A nanobody against an actinomycete monooxygenase

The target is an antibiotic biosynthesis monooxygenase from Actinomycetota, or possibly one domain of it.

Target sequence: MIIVLGEATAAGSTLDELIAASLAHVRRSRTEPGCLSHDVARDPENPNRLLFTERWADRADLERHFEVPASREFVATVRRCCGDQFAIATYATGDD

The binder is a nanobody of 112 residues. Both chains are numbered sequentially, not by an antibody scheme.

Starting design: EVQLVESGGGLVQAGGSLRLSCVASGITIKGIEMAWYRQPPGNERDWVATINGGNIEYADSVKGRFTVSRDNAKNTLYLQMNSLEPEDTATYYCWDLGYLIWGQGTLVTVSS

Structure prediction before any mutation:
Amino acid sequence: MIIVLGEATAAGSTLDELIAASLAHVRRSRTEPGCLSHDVARDPENPNRLLFTERWADRADLERHFEVPASREFVATVRRCCGDQFAIATYATGDD
Amino acid sequence: EVQLVESGGGLVQAGGSLRLSCVASGITIKGIEMAWYRQPPGNERDWVATINGGNIEYADSVKGRFTVSRDNAKNTLYLQMNSLEPEDTATYYCWDLGYLIWGQGTLVTVSS
Repeated sequence: MIIVLGEATAAGSTLDELIAASLAHVRRSRTEPGCLSHDVARDPENPNRLLFTERWADRADLERHFEVPASREFVATVRRCCGDQFAIATYATGDD
Repeated sequence: EVQLVESGGGLVQAGGSLRLSCVASGITIKGIEMAWYRQPPGNERDWVATINGGNIEYADSVKGRFTVSRDNAKNTLYLQMNSLEPEDTATYYCWDLGYLIWGQGTLVTVSS
């Protein structure tokens, strides 16, 4: 299983766009093969910051997710809304 | 413009060593997830290693032989490849997860 943790902080003027794009992204991602969960939450200590938590069955499924055109469009939207105020990392878990 | 440029590939005898470099421009690589992938001739791209913060993970086929490191001052990711085998022959690519961007690749050929 692969865990993905992400964060993105929008400018005040781009927050609504980021939220809408993030919701569309997580909902679509949940339909992809190997997506075990994909969630976004608003940071209560920084209302412009979103937190992402994802679980993928294996690395191959996650890699296919990154090649989906809509996923690439979402990353472009994050960059436009947030500049360099974003981060994403993956962690392999031990099998079973 | 965000770019990743790999270098350091070449021809090497089995058992030899090479160090690959990936120079990033347009982004700062400190603290972000980056990875090395490779594509053997006529085959699909395979994951080699991932670095995020101080955590580094390796594919089983390279564990103990390959080492990833990062020089934040030079904005450069490295892959030190030791005990090379003919099966390591591939084009090696640098990958940035945050931007979903690849470098152009550098060819490594390991002769027996």

The target's site has a helical side (R59, E63, F66, E67, S71, R72, V75, R79) and a strand side (F86 and I88 through A92). All structures and binding effects here are computed estimates that only experiments could confirm. Each step makes substitutions in the incumbent, the best binder so far, and is compared with it.

Step 1. After N52M and L100W, does predicted binding go down?

Prediction: Yes, it goes far down. In the incumbent, N52 in CDR2 hydrogen-bonds to the backbone of target T90, while L100 in CDR3 rests against target F66, R72 and V75. The variant cannot be placed reliably on the target. Methionine lacks the polar amide and tryptophan may be too bulky, but either could be responsible.

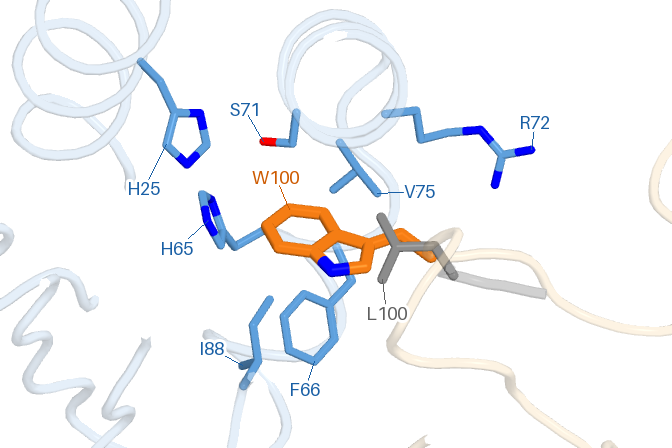
L100W near target F66, R72 and V75, with the old side chain gray, the new one orange and target residues blue. In every panel, a dashed line is a polar contact in that particular model; the text follows the consensus of the predictions, so the two can differ.

Step 2. Are E33R, T50L, N55G and L100P likely to make the binder stickier?

Prediction: No, likely far less sticky, with no dependable binding mode. E33 in CDR1 hydrogen-bonds to both the side chain and backbone of target T90, and arginine reverses its charge. Proline removes the backbone NH at binder position 100, whose backbone bonds to target R72. Both look costlier than changing T50 and N55 in CDR2, which only graze the target.

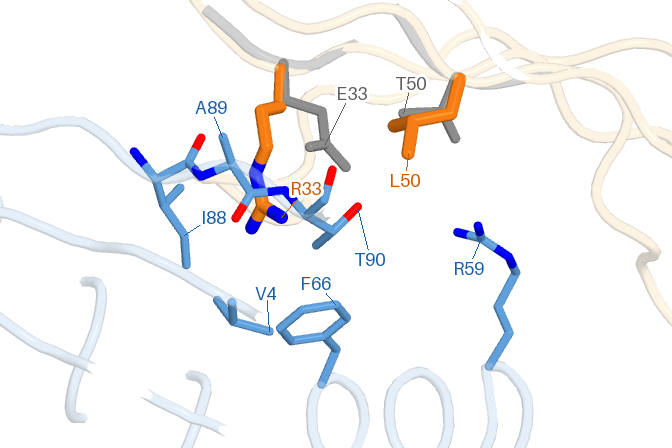
E33R and T50L, overlaid on the incumbent's pose, near target R59, A89 and T90.

Step 3. Do E33Y and Y99V make this a weaker binder in the model?

Prediction: Yes, much weaker, and its position on the target becomes uncertain. A large ring may not reproduce the bonds from E33 to target T90, and valine is much shorter than Y99, which lies against target R79. The two effects cannot be separated.

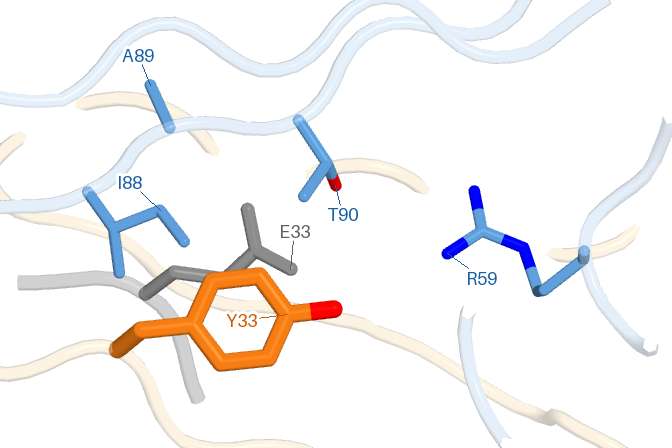
E33Y beside target I88, A89 and T90.

Step 4. True or false: G98P weakens predicted binding.

Prediction: False, it becomes stronger, and this variant is the new incumbent. G98 in CDR3 only brushes target V75, F86 and I88, whereas proline settles against I88. Elsewhere, binder W102 gains a hydrogen bond to target E67, and binder N52 loses contact with target A89. Proline probably helps by adding nonpolar surface and stiffening the loop.

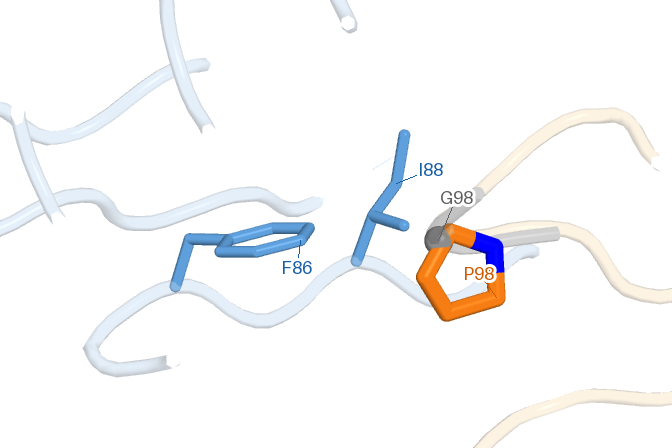
G98P beside target F86 and I88.

Step 5. Do E33R, L97A, Y99R and L100T reduce predicted binding?

Prediction: Yes, greatly, and no credible complex emerges. L97 in CDR3 spans target F66, I88 and A89, and shrinking it along with L100 plausibly strips away much of the hydrophobic contact. Arginine at binder position 99 would also bring a positive charge near target R79.

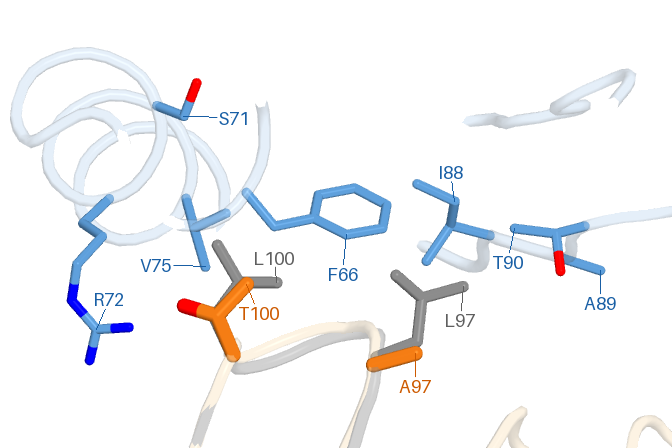
L100T and L97A, overlaid on the incumbent's pose, near target F66, R72, V75 and I88.

Step 6. Should I prioritize E33Q with Y99L when choosing binders to make?

Prediction: No, deprioritize the pair; expected binding falls sharply. E33 bonds to target T90, and Y99 now leans on target R79 and F86. Glutamine can still hydrogen-bond and leucine can still pack, yet the variant finds no reliable pose. The contacts do not explain so large a loss.

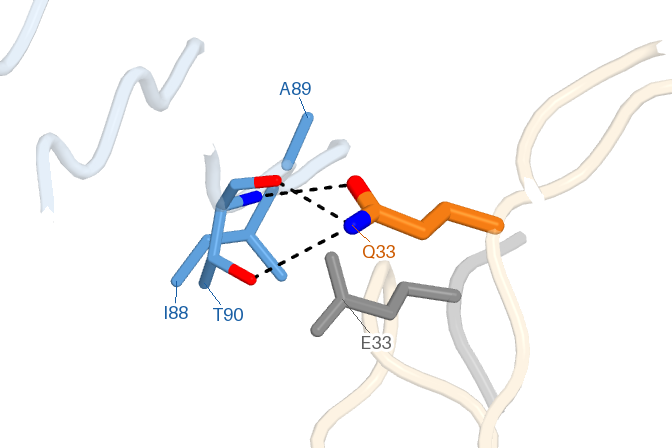
E33Q beside target I88, A89 and T90.

Step 7. After E33Y, L97V, Y99Q and L100S, does predicted binding go down?

Prediction: Yes, steeply, and the model cannot settle on a complex. The CDR3 side chains covering target F66, V75, F86 and I88 become smaller or more polar, while the carboxylate that bonds to target T90 disappears. Any of these losses could contribute.

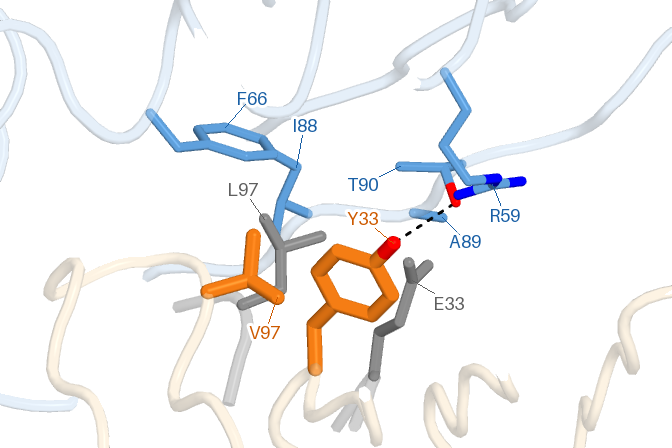
E33Y and L97V near target F66, I88, A89 and T90.

Step 8. Are E33Q and G54V likely to make the binder stickier?

Prediction: No, likely less sticky. Q33 keeps the hydrogen bonds to target T90 and adds contact with target A89. Binder position 54 in CDR2 makes no lasting contact as either glycine or valine. Nothing in these contacts accounts for the decline.

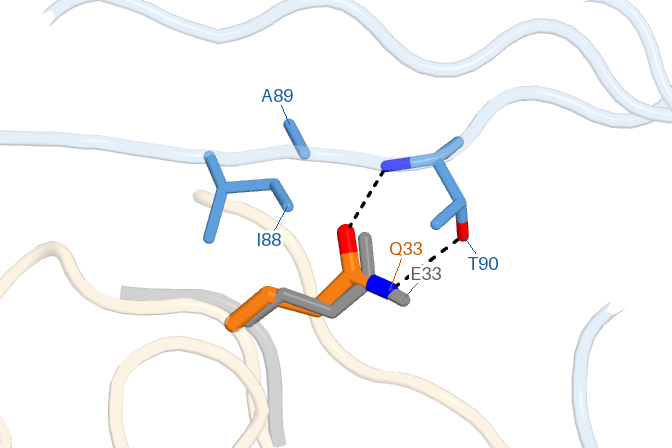
E33Q near target A89 and T90.

Step 9. Does L97I make this a weaker binder in the model?

Prediction: Yes, far weaker. Leucine fits against target F66, I88 and A89, but with isoleucine the binder has no convincing placement. The two are equal in size and similarly hydrophobic, so shape probably matters: isoleucine branches next to the backbone, which may spoil the fit or the loop's conformation.

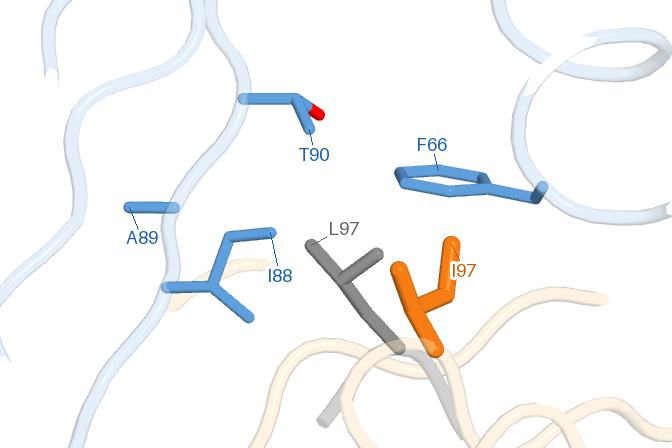
L97I among target F66, I88 and A89.

Step 10. True or false: E33Q alone weakens predicted binding.

Prediction: True, it becomes weaker. As in step 8, glutamine preserves the bonds to target T90 and touches target A89. A neutral amide may accept hydrogen bonds less strongly than a carboxylate in this setting, though the contacts themselves show no loss.

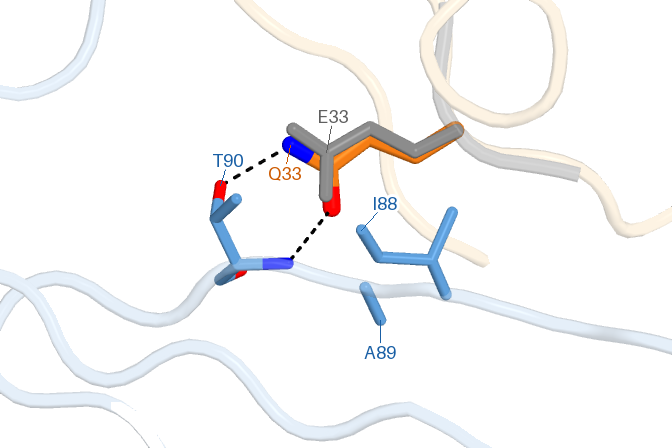
E33Q alongside target I88, A89 and T90.

Step 11. Does P98L reduce predicted binding?

Prediction: Yes, it reduces it greatly. P98 sits against target I88, and the leucine variant has no trustworthy pose. Being hydrophobic is evidently not enough here, and proline's compact ring or its restraint on the backbone may be what counts.

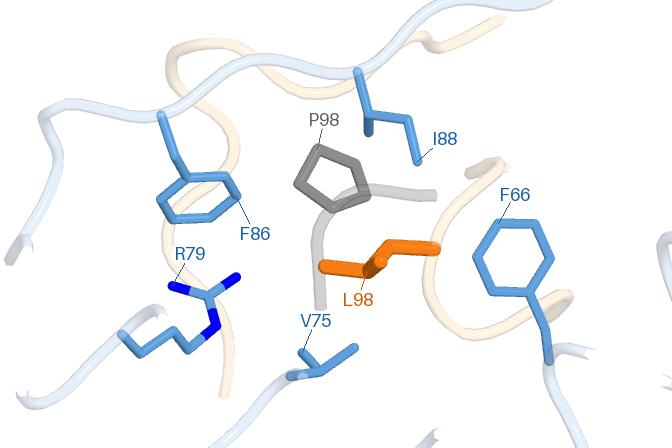
P98L near target V75, F86 and I88.

Step 12. Should I prioritize G54V with Y99L?

Prediction: Yes, prioritize the pair; expected binding rises, and both substitutions enter the incumbent. Valine reaches target Y91, where glycine had no stable contact, and L99 takes over the tyrosine's packing against target R79 and F86. The added nonpolar contact may help, but neither substitution is tested alone. Each appeared earlier in a losing variant with E33Q, so context seems to matter.

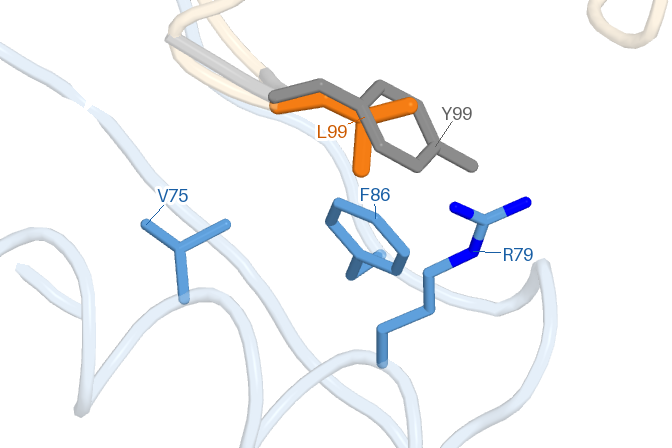
Y99L near target V75, R79 and F86.

Step 13. After K30E and E33Q, does predicted binding go down?

Prediction: Yes, it goes far down, leaving the binding mode unresolved. K30 in CDR1 has no persistent contact with the target, and glutamine at binder position 33 has already proved able to keep the bonds to target T90. Reversing the charge at position 30 might act indirectly, but the contacts offer no explanation.

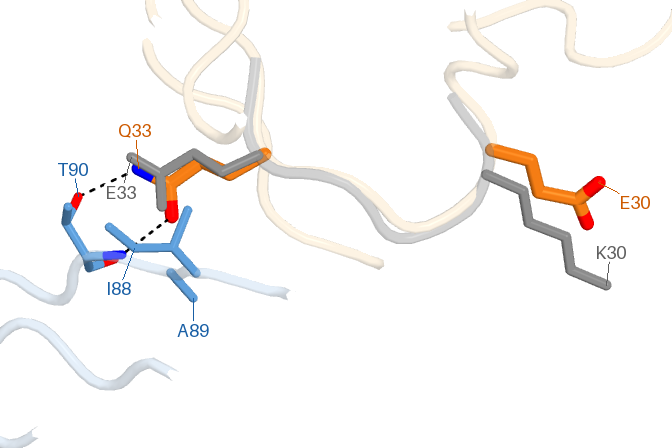
E33Q and K30E, with target I88, A89 and T90.

Step 14. Are G31N, I32N, E33Q and G53S likely to make the binder stickier?

Prediction: Yes, likely stickier, and all four are carried into the incumbent. Q33 repeats the glutamate's contacts with target A89 and T90. Binder positions 31 and 32 in CDR1 and 53 in CDR2 stay out of regular contact before and after. Replacing glycines and an isoleucine with polar residues may steady the loops, but no single substitution can be credited.

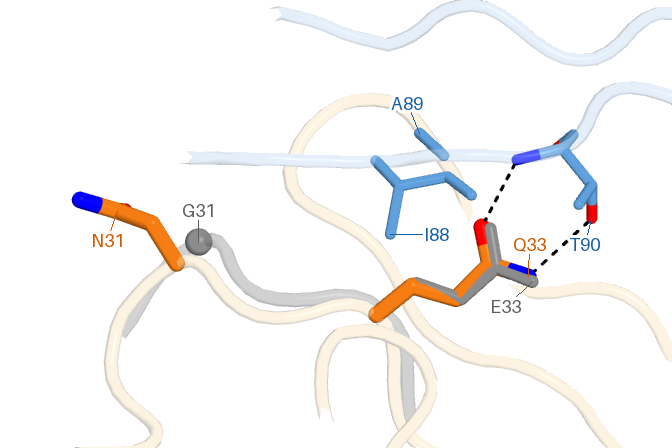
E33Q and G31N, with target I88, A89 and T90.

Step 15. Does L100N make this a weaker binder in the model?

Prediction: Yes, weaker. Leucine packs against target F66, S71, R72 and V75. Asparagine gives that up, forming a hydrogen bond to the backbone of target F66, while its own backbone bonds to target R72. Those polar contacts apparently do not repay the lost hydrophobic packing.

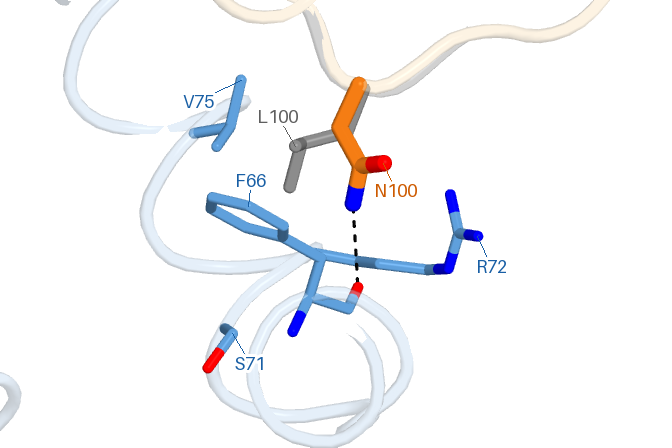
L100N among target F66, S71, R72 and V75.

Step 16. True or false: G26R, W95M, L97T and L99V weaken predicted binding.

Prediction: True, it becomes much weaker. Binder T97 keeps target F66 but loses I88 and A89, and binder P98 also lets go of target I88. In CDR3, M95 still meets target F66 and V99 still meets target R79 and F86, while R26 in CDR1 loses the glycine's faint contact with target R79. Binder N52, N55 and E57 gain contact with target Y91, which seems not to compensate for uncovering I88.

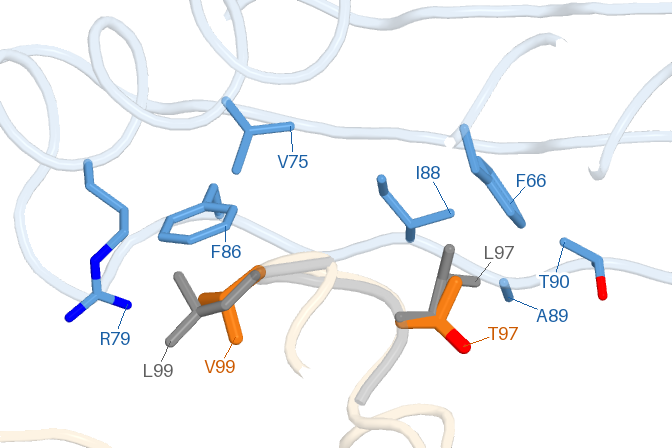
L97T and L99V near target F66, R79, F86 and I88.

Step 17. Do K30S, Q33T, P98N and L99Y reduce predicted binding?

Prediction: Yes, they reduce it. Binder T33 trades the bonds to target T90 for one to the backbone of target I88. Binder N98 and Y99 retain their predecessors' contacts, and S30, like the lysine, makes none consistently. Binder L97 loses target A89, although N52 gains target A89 and Y91, and N55 also reaches Y91. Losing the T90 bonds or proline's rigidity could explain the drop.

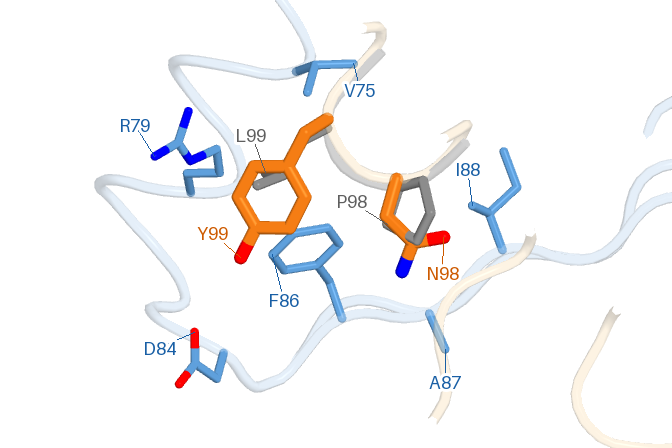
L99Y and P98N near target R79, F86 and I88.

The best design overall comes from step 14 and carries G31N, I32N, E33Q, G53S, G54V, G98P and Y99L. It is predicted to bind far better than the starting design, with a confidently modelled interface.

Final design: EVQLVESGGGLVQAGGSLRLSCVASGITIKNNQMAWYRQPPGNERDWVATINSVNIEYADSVKGRFTVSRDNAKNTLYLQMNSLEPEDTATYYCWDLPLLIWGQGTLVTVSS

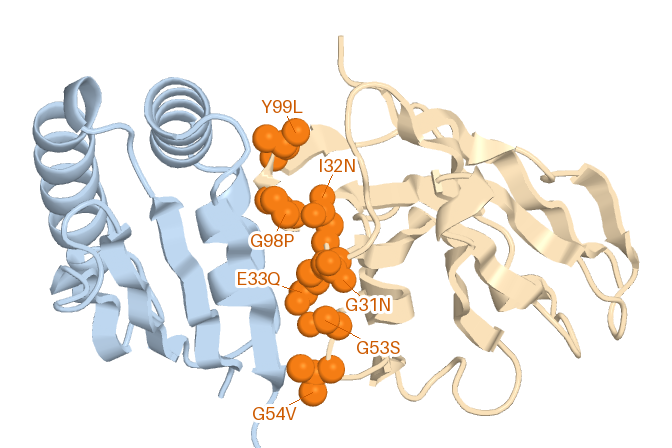
The final complex, with the target pale blue, the binder pale orange and side chains that differ from the start as orange spheres.

What does this target want from a binder?

The predictions favor a hydrophobic CDR3 with closely matched shapes. Binder W95 and L97 cover target F66, L97 and P98 cover target I88, L99 meets target R79 and F86, and L100 lies against target F66, S71, R72 and V75. Single substitutions give the clearest support for leucine at 97 and 100 and proline at 98.

Along the target's strand, they favor hydrogen bonds to T90 from binder N52 and from glutamate or glutamine at 33, with glutamine winning only alongside other loop changes. Binder V54 adds nonpolar contact with target Y91. Around these, binder Y37 and W102 hydrogen-bond to target E63 and E67, while binder W47 and E57 hold target R59 by packing and a salt bridge, though none of those four binder residues is varied.

The predictions argue against isoleucine at binder position 97, leucine at 98 and asparagine at 100. Arginine or tyrosine at 33, and shrinking several CDR3 side chains together, also look unfavorable, although that evidence comes only from combined substitutions.